# Mutating a nanobody against dephospho-CoA kinase

The target was a Bacteroidota dephospho-CoA kinase, the enzyme that catalyzes the last step of coenzyme A synthesis. Its binding site combined a largely hydrophobic helical surface with neighboring loops and several charged side chains.

Target sequence: MILKIGLTGGIGSGKSTVAKVFETLGIPVYYADDVAKRIMNENELLRTKITEHFGEESYTDEQLNRAHIAAQVFNNKTKLDLLNSLVHPVTIADAEDWMHRQTTSYAVKEAALIFEANAHKQLDYVIGVTAPFDLRLKRVMDRDKISPEQVQAKRSRSTFQL

Starting nanobody sequence: QVQLQESGGGLVQAGGSLRLSCAASGSTYRIGIMGWYRQAPGKEREQVAGIDSDGITLYADSVKGRFTISRDNDTVYLQMNSLKPEDTAVYYCAASPINSIRAFGRYDYWGQGTQVTVSS

Structure prediction before any mutation:
Amino acid sequence: MILKIGLTGGIGSGKSTVAKVFETLGIPVYYADDVAKRIMNENELLRTKITEHFGEESYTDEQLNRAHIAAQVFNNKTKLDLLNSLVHPVTIADAEDWMHRQTTSYAVKEAALIFEANAHKQLDYVIGVTAPFDLRLKRVMDRDKISPEQVQAKRSRSTFQL
Amino acid sequence: QVQLQESGGGLVQAGGSLRLSCAASGSTYRIGIMGWYRQAPGKEREQVAGIDSDGITLYADSVKGRFTISRDNDTVYLQMNSLKPEDTAVYYCAASPINSIRAFGRYDYWGQGTQVTVSS
């Protein structure tokens, strides 16, 4: 079974640089936030639910009317939380399907908000990128794969810090 | 690492204009959404404008028609016209790597702030 690694980080963390290093090593990376944008346009059930809660103007010419949705969630936590509650289950399912298609020993899910909606529960380990992460990353890559124990310990501490 | 640095604040008379700038430095990341917040003494911090990488702009009602947000890659600007004493605040630049309308109000990176003072 493939190991499912989350990759997240706070301000100034170098998260995207770490993701690119994994790709250079031949490790597949799932860029969750980019996929969420695509799914909001293409998933028919999600489009129906968004239209139901945000109005008939939510889509124009089969594309998300981003200005319409953005205006409703801008400075409105309740509407923002509602939107996220509709989107997260679909993106979580998509990420699981993607992970099951990978043939490498592990794969990486990269997201800025990896603990949102308990998405971390689908993952075996989470790597939190903190400064000075470039040094820590190089050490791990130079030696071998990320060991489960090392990732687990880092996951716990980094999660609270993020 | 992403660091945000604001500039362009200062003292201006009511009716005047200022242009704030905020540059992201040290970043190889995609910056998705950028925004401007302000905090007046004794008030909660509020988002006054936001812009995504596709050019969608949003404004608080209190600044619509007077403020214009714009962006050139990872540099965001706030043109503030017809300034009022009520606009006096520390203005903060904010940014998120997420290019999603779901990220407005959930910024990961913050500047140190620049003071804008509007005298009557």

Residues are numbered sequentially along each chain, not by an antibody scheme. All structures and outcomes described here were computed from models of the interface, not measured.

At the start, the nanobody's CDR2 formed salt bridges with target Arg66 and lay against target Ala67, Ala70, Ala71 and Phe74. CDR3 stretched from this region to target Leu83, Val87, Leu113 and the loop bearing Ile11. Each variant was built on the best design so far and compared with it.

## Ile101Val + Phe104Trp

This CDR3 pair was predicted to stabilize the complex. Val101 kept contact with target Arg66 and Ile69 while exchanging Ala70 for Leu64. Phe104 had packed against target Phe74, whereas the larger Trp104 also covered Ala70 and Val73. Binder Asn99 gained a hydrogen bond to target Arg66. The broader ring plausibly suited this nonpolar patch, though neither mutation was tested alone. Both were carried forward.

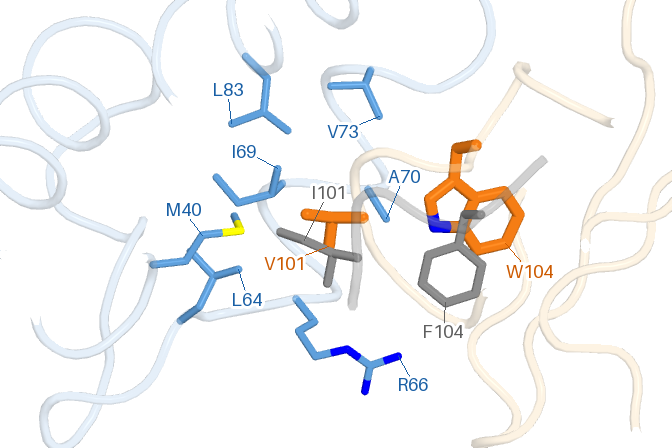
Ile101Val + Phe104Trp near target Leu64, Arg66, Ile69, Ala70 and Val73, with old side chains gray, new ones orange and target residues blue. Each close-up shows one of several predicted models, with close polar atoms joined by dashes; some don't hold up in repeat predictions, and the text doesn't count them.

## Tyr29Ser + Val101Trp + Trp104Leu

Predicted affinity fell with this combination. In CDR1, Ser29 only grazed the target loop where tyrosine had packed against Gly10, Ile11 and Gly12. Trp101 traded valine's contacts for target Ala70, Leu104 lost that same alanine, and the binder's Asn99 hydrogen bond disappeared. Bulk seemed better placed at 104 than at 101, and the variant was dropped.

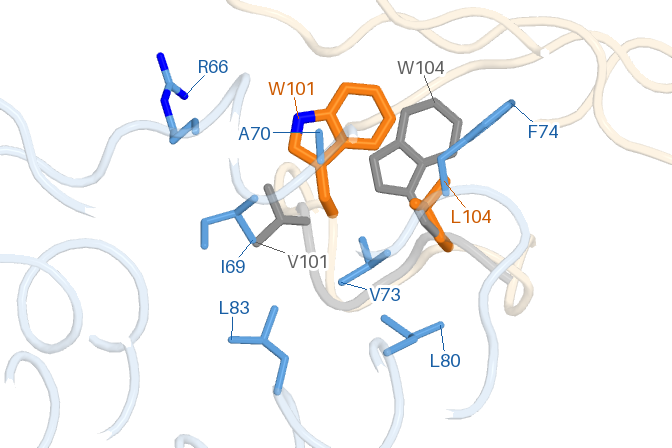
Val101Trp + Trp104Leu beside target Arg66, Ile69, Ala70, Val73 and Phe74.

## Leu58Ala + Ile98His + Asp108Glu

Predicted binding was essentially unchanged. In CDR2, Ala58 kept target Phe74 but no longer reached Ala70 or Ala71. In CDR3, His98 preserved packing on target Ala112 and Leu113 and added a hydrogen bond to Asp33, while Glu108 remained peripheral. Gains and losses may have cancelled, and nothing was kept.

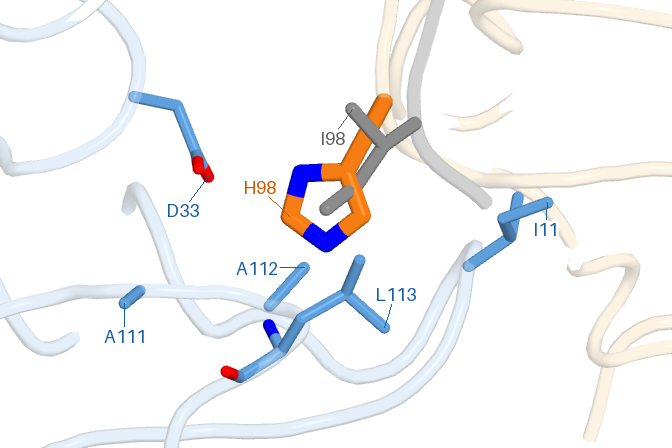
Ile98His near target Asp33, Ala112 and Leu113.

## Ser27Ile + Trp104Met + Arg106Met

These mutations were predicted to destabilize the complex severely, and no reliable binding geometry emerged. Ser27 in CDR1 had made no consistent contact. The CDR3 mutations, however, removed both the ring covering target Ala70, Val73 and Phe74 and the charge paired with target Glu116. Either loss could have mattered, and the variant was discarded.

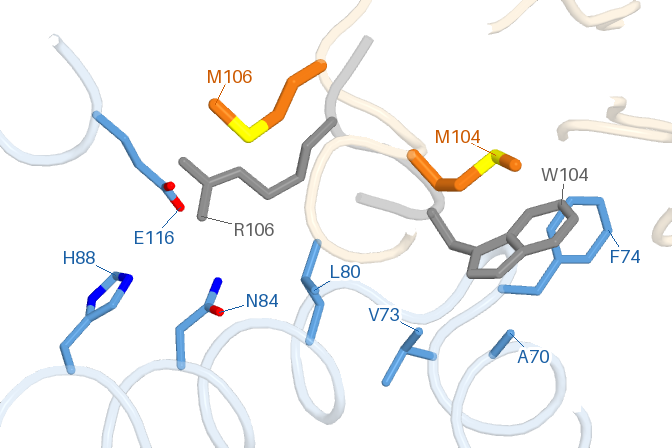
Arg106Met + Trp104Met with target Ala70, Val73, Phe74, Leu80 and Glu116.

## Asp54Thr + Pro97Gly + Val101Thr

Predicted affinity dropped sharply, and the nanobody could not be placed with confidence. Threonine could not reproduce the salt bridge from CDR2 Asp54 to target Arg66, and at 101 it brought a hydroxyl toward target Leu64 and Ile69. Pro97 had hardly touched the target, but glycine may have loosened CDR3. None was retained.

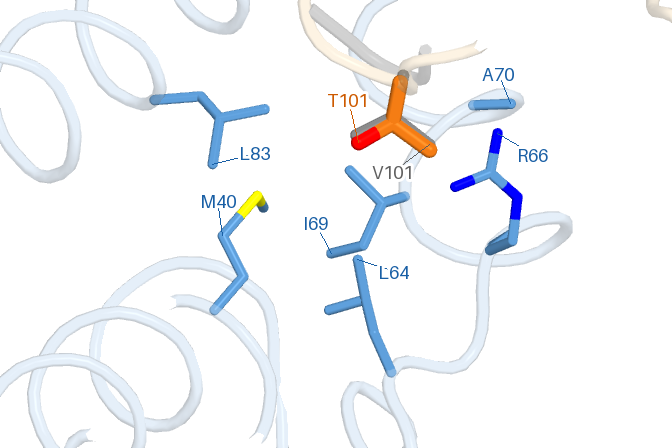
Val101Thr among target Met40, Leu64, Arg66 and Ile69.

## Leu58Met + Val101Ala

This pair left predicted binding about where it was. Met58 covered the same target residues as leucine. Ala101 retained only target Ile69, and the binder's Asn99 hydrogen bond was lost, while its Arg102 gained a backbone hydrogen bond to target Asn84. A smaller nonpolar residue thus seemed tolerable at 101, but the best design so far stood.

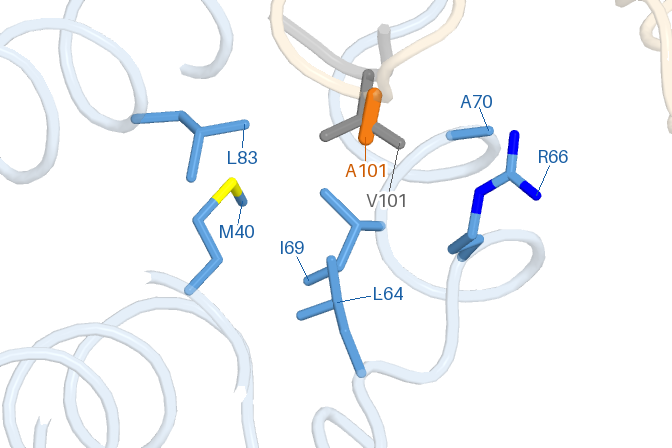
Val101Ala near target Leu64, Arg66 and Ile69.

## Arg30Tyr + Gly50Gln

Predicted binding was greatly reduced. In CDR1, Tyr30 packed on target Ile11 in place of Arg30's backbone hydrogen bond to it. In CDR2, Gln50 pressed against target Phe74, which glycine had only brushed. The nanobody shifted, costing Ile56 and Val101 their packing on target Arg66, and Arg102 its packing on target Leu83. Crowding at 50 may have displaced it, and the pair was rejected.

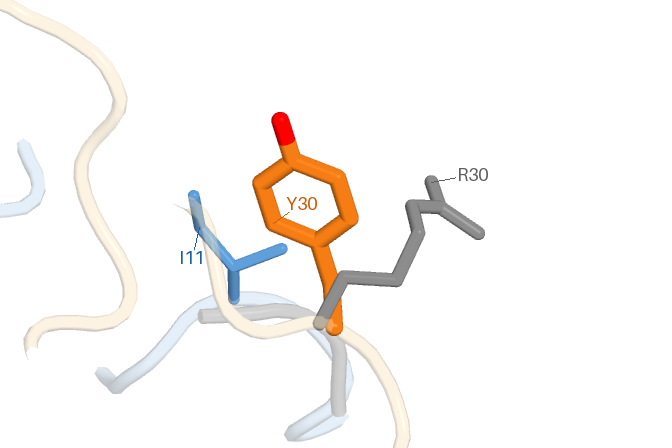
Arg30Tyr beside target Ile11.

## Gly26Phe + Gly50Ile

Replacing these glycines was predicted to destabilize the complex strongly, leaving no dependable model of it. Gly26 in CDR1 had no regular target contact, although a substitution there could alter the loop's shape. Isoleucine at 50 may have been too large for the space beside target Phe74. Both glycines stayed.

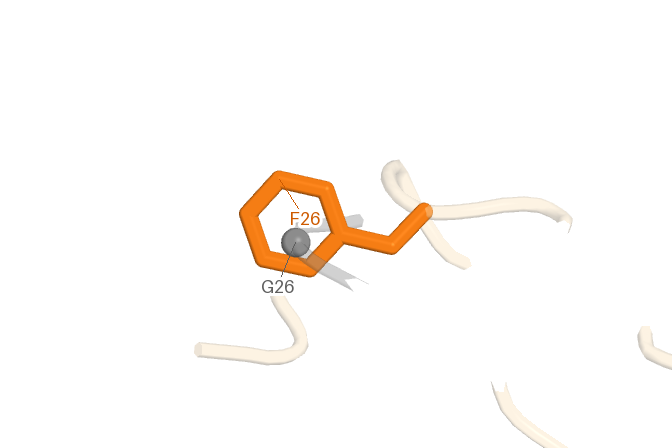
Gly26Phe, with no target residue near enough to be drawn.

## Tyr29Arg + Asp54Arg + Leu58Ile

Predicted affinity fell steeply, again without a trustworthy pose. Arg54 put a positive charge where aspartate had paired with target Arg66, making repulsion a plausible cause. The variant also replaced the ring beside target Ile11 with a charged chain and changed the branching of the side chain over target Ala70, Ala71 and Phe74. It was set aside.

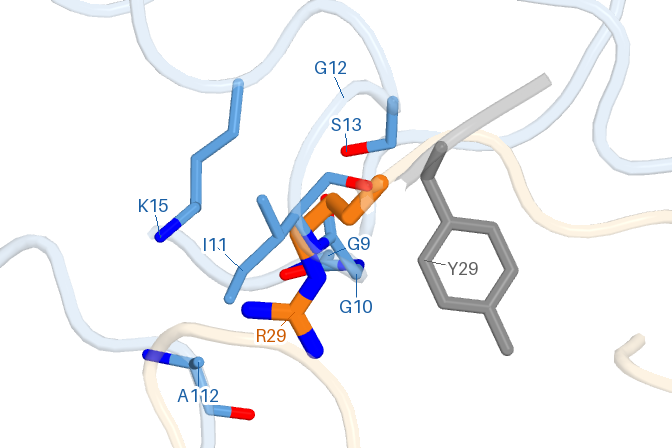
Tyr29Arg near target Gly10, Ile11 and Gly12, with the variant overlaid on the earlier design's pose.

## Tyr29Leu + Asp54Gln + Tyr59Phe

Here predicted binding held roughly steady. Leu29 still packed on target Ile11 and Gly12, and Gln54 replaced the salt bridge to target Arg66 with a hydrogen bond and packing. Phe59 in CDR2 remained marginal, while the binder's framework Gln47 gained a hydrogen bond to target Asn75. A negative charge at 54 therefore appeared dispensable in this setting. The mutations were not adopted.

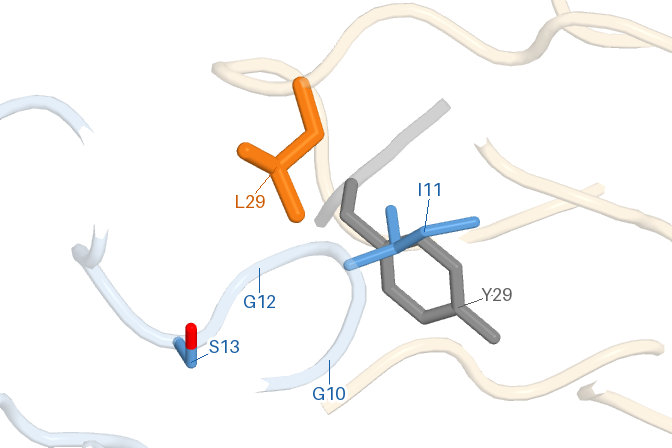
Tyr29Leu alongside target Gly10, Ile11, Gly12 and Ser13.

## Pro97Val + Arg102Met + Asp108His

Predicted affinity rose with this CDR3 combination. Val97 packed on target Ile11, which proline had only skimmed. Met102 gave up arginine's hydrogen bond to target His88 and salt bridge to Glu116, instead lying against Leu83, Asn84, Val87 and His88. His108 packed on target Leu113 and Glu116, where aspartate had made little contact. Binder Arg106 also lost its salt bridge to target Glu116, so added packing apparently outweighed the lost charge pairs. All three mutations were carried forward.

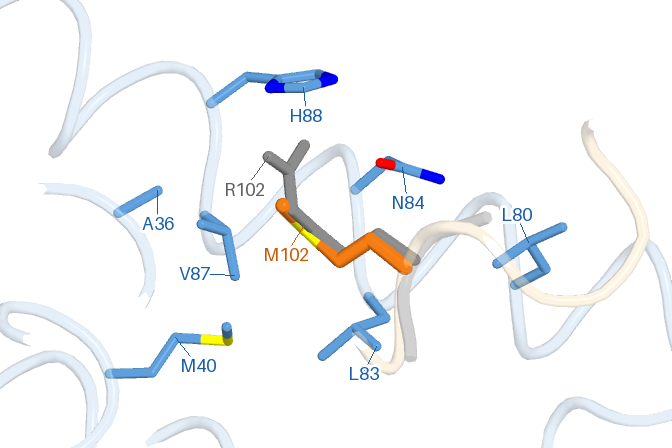
Arg102Met beside target Leu83, Asn84, Val87 and His88.

## Ile56Leu + Met102Ser + His108Asp

This variant was predicted to destabilize the complex. In CDR2, Leu56 matched isoleucine's contacts with target Arg66 and Ala67. The short Ser102, however, retained only target Leu83, and Asp108 scarcely reached target Leu113. The binder's Asn99 hydrogen bond also went. Diminished CDR3 packing was a likely explanation, and the variant was dropped.

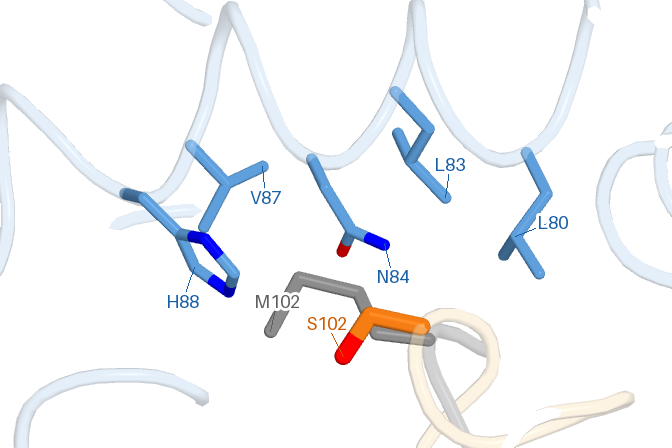
Met102Ser near target Leu83, Asn84, Val87 and His88.

## Ile31Phe + Ser53Arg + Ile98Thr

Predicted binding was improved. In CDR1, Phe31 reached target Ile11, whereas isoleucine had made no lasting contact. Position 53 in CDR2 had no steady contact before or after, and Thr98 loosened the packing on target Ala112 and Leu113. Some other contacts faded, including binder His108 with target Glu116. The new aromatic packing may have helped, but the contacts did not fully explain the gain. All three were kept.

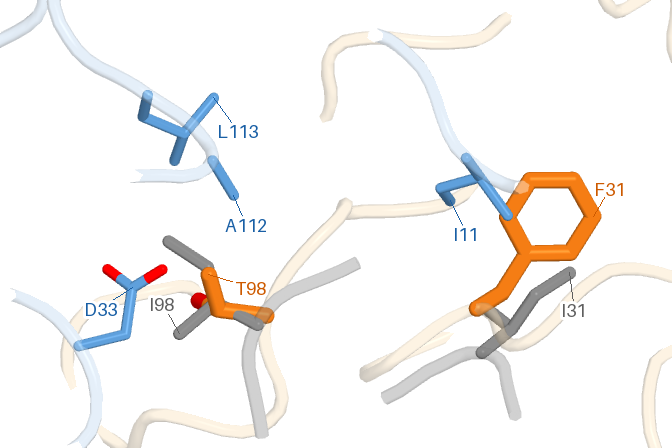
Ile98Thr + Ile31Phe with target Ile11, Asp33, Ala112 and Leu113.

## Tyr29Asp + Gly50Asp + Tyr109His

A large fall in predicted affinity followed these mutations. Asp29 lost tyrosine's packing on target Ile11, although His109 in CDR3 maintained its own. Asp50 lay against target Phe74, and binder Trp104 lost contact with that ring. Placing carboxylates beside nonpolar groups was probably costly, despite added contacts between binder Gln47 and target Asn75. The variant was discarded.

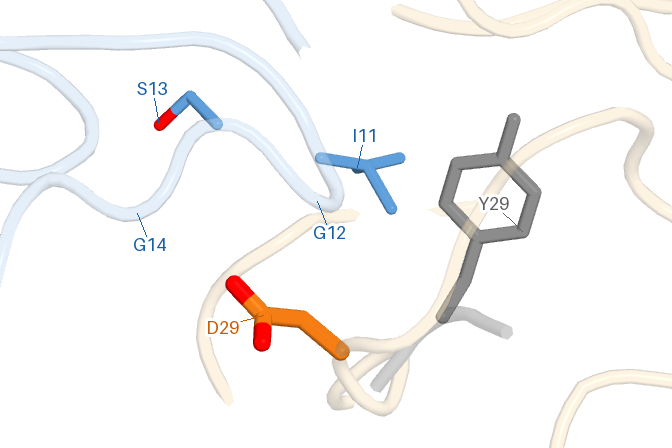
Tyr29Asp next to target Ile11, Gly12, Ser13 and Gly14.

## Tyr29Trp + Gly50Ala + Leu58Gln

These mutations made little difference to predicted binding. Trp29 packed on target Ile11 and added Gly12, Ala50 touched target Phe74 only lightly, and Gln58 preserved leucine's contacts. Binder Trp104 again lost target Phe74, suggesting that this loss alone did not explain the previous variant's fall. None was carried forward.

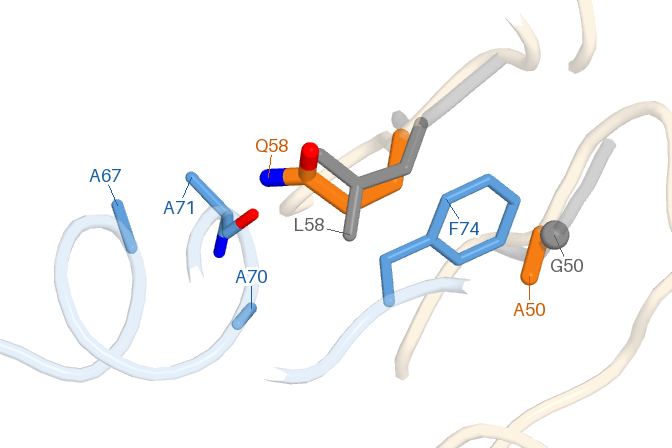
Leu58Gln + Gly50Ala facing target Ala67, Ala70, Ala71 and Phe74.

## Arg30Ser + Leu58Val + His108Asp

Predicted binding was reduced. Ser30, like arginine at this stage, only grazed target Ile11. Val58 lost target Ala71, Asp108 gave up packing on target Leu113, and binder Trp104 lost target Phe74. Because the even shorter alanine had been tolerated at 58, losing His108 seemed a likelier cause than shortening Leu58, though valine's branching may also have mattered. The variant was rejected.

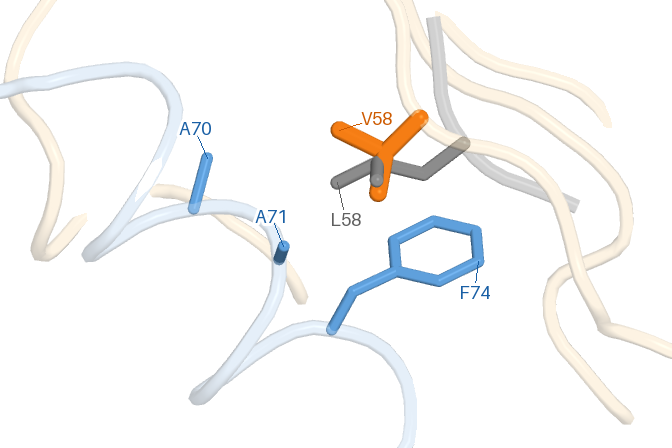
Leu58Val near target Ala70, Ala71 and Phe74.

## The resulting design

The best design overall carried Ile31Phe + Ser53Arg + Pro97Val + Ile98Thr + Ile101Val + Arg102Met + Phe104Trp + Asp108His. Its predicted binding was far better than that of the starting nanobody, and its interface was modelled with confidence.

Final sequence: QVQLQESGGGLVQAGGSLRLSCAASGSTYRFGIMGWYRQAPGKEREQVAGIDRDGITLYADSVKGRFTISRDNDTVYLQMNSLKPEDTAVYYCAASVTNSVMAWGRYHYWGQGTQVTVSS

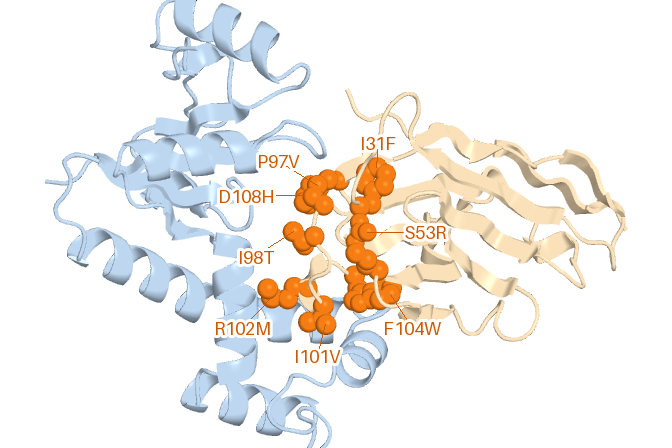
The whole final complex, with the target pale blue, the binder pale orange and side chains that differ from the start as orange spheres.

## What this target wants from a binder

The predictions favored broad, mostly nonpolar packing from CDR3, although mutations always came in groups and individual preferences remained inferences. The preferred set was a large aromatic at 104 over target Ala70, Val73 and Phe74, a small nonpolar residue at 101 beside target Leu64 and Ile69, and methionine at 102 along target Leu83 and Val87. Histidine was favored over aspartate at 108, near target Leu113. Binder Tyr29, Phe31, Val97 and Tyr109 gathered around target Ile11, with leucine or tryptophan also tolerated at 29.

Polar contacts complemented this packing. Binder Asp52 and Asp54 paired with target Arg66, with glutamine an acceptable substitute at 54, and binder Arg106 ended up paired with target Asp81. Binder Ile56 and Leu58 covered the adjoining target helix, and 58 accepted alanine, methionine or glutamine.

The predictions argued against anything larger than alanine at 50, serine or charged residues at 29, arginine or threonine at 54, tryptophan or threonine at 101, serine at 102 and loss of the aromatic ring at 104.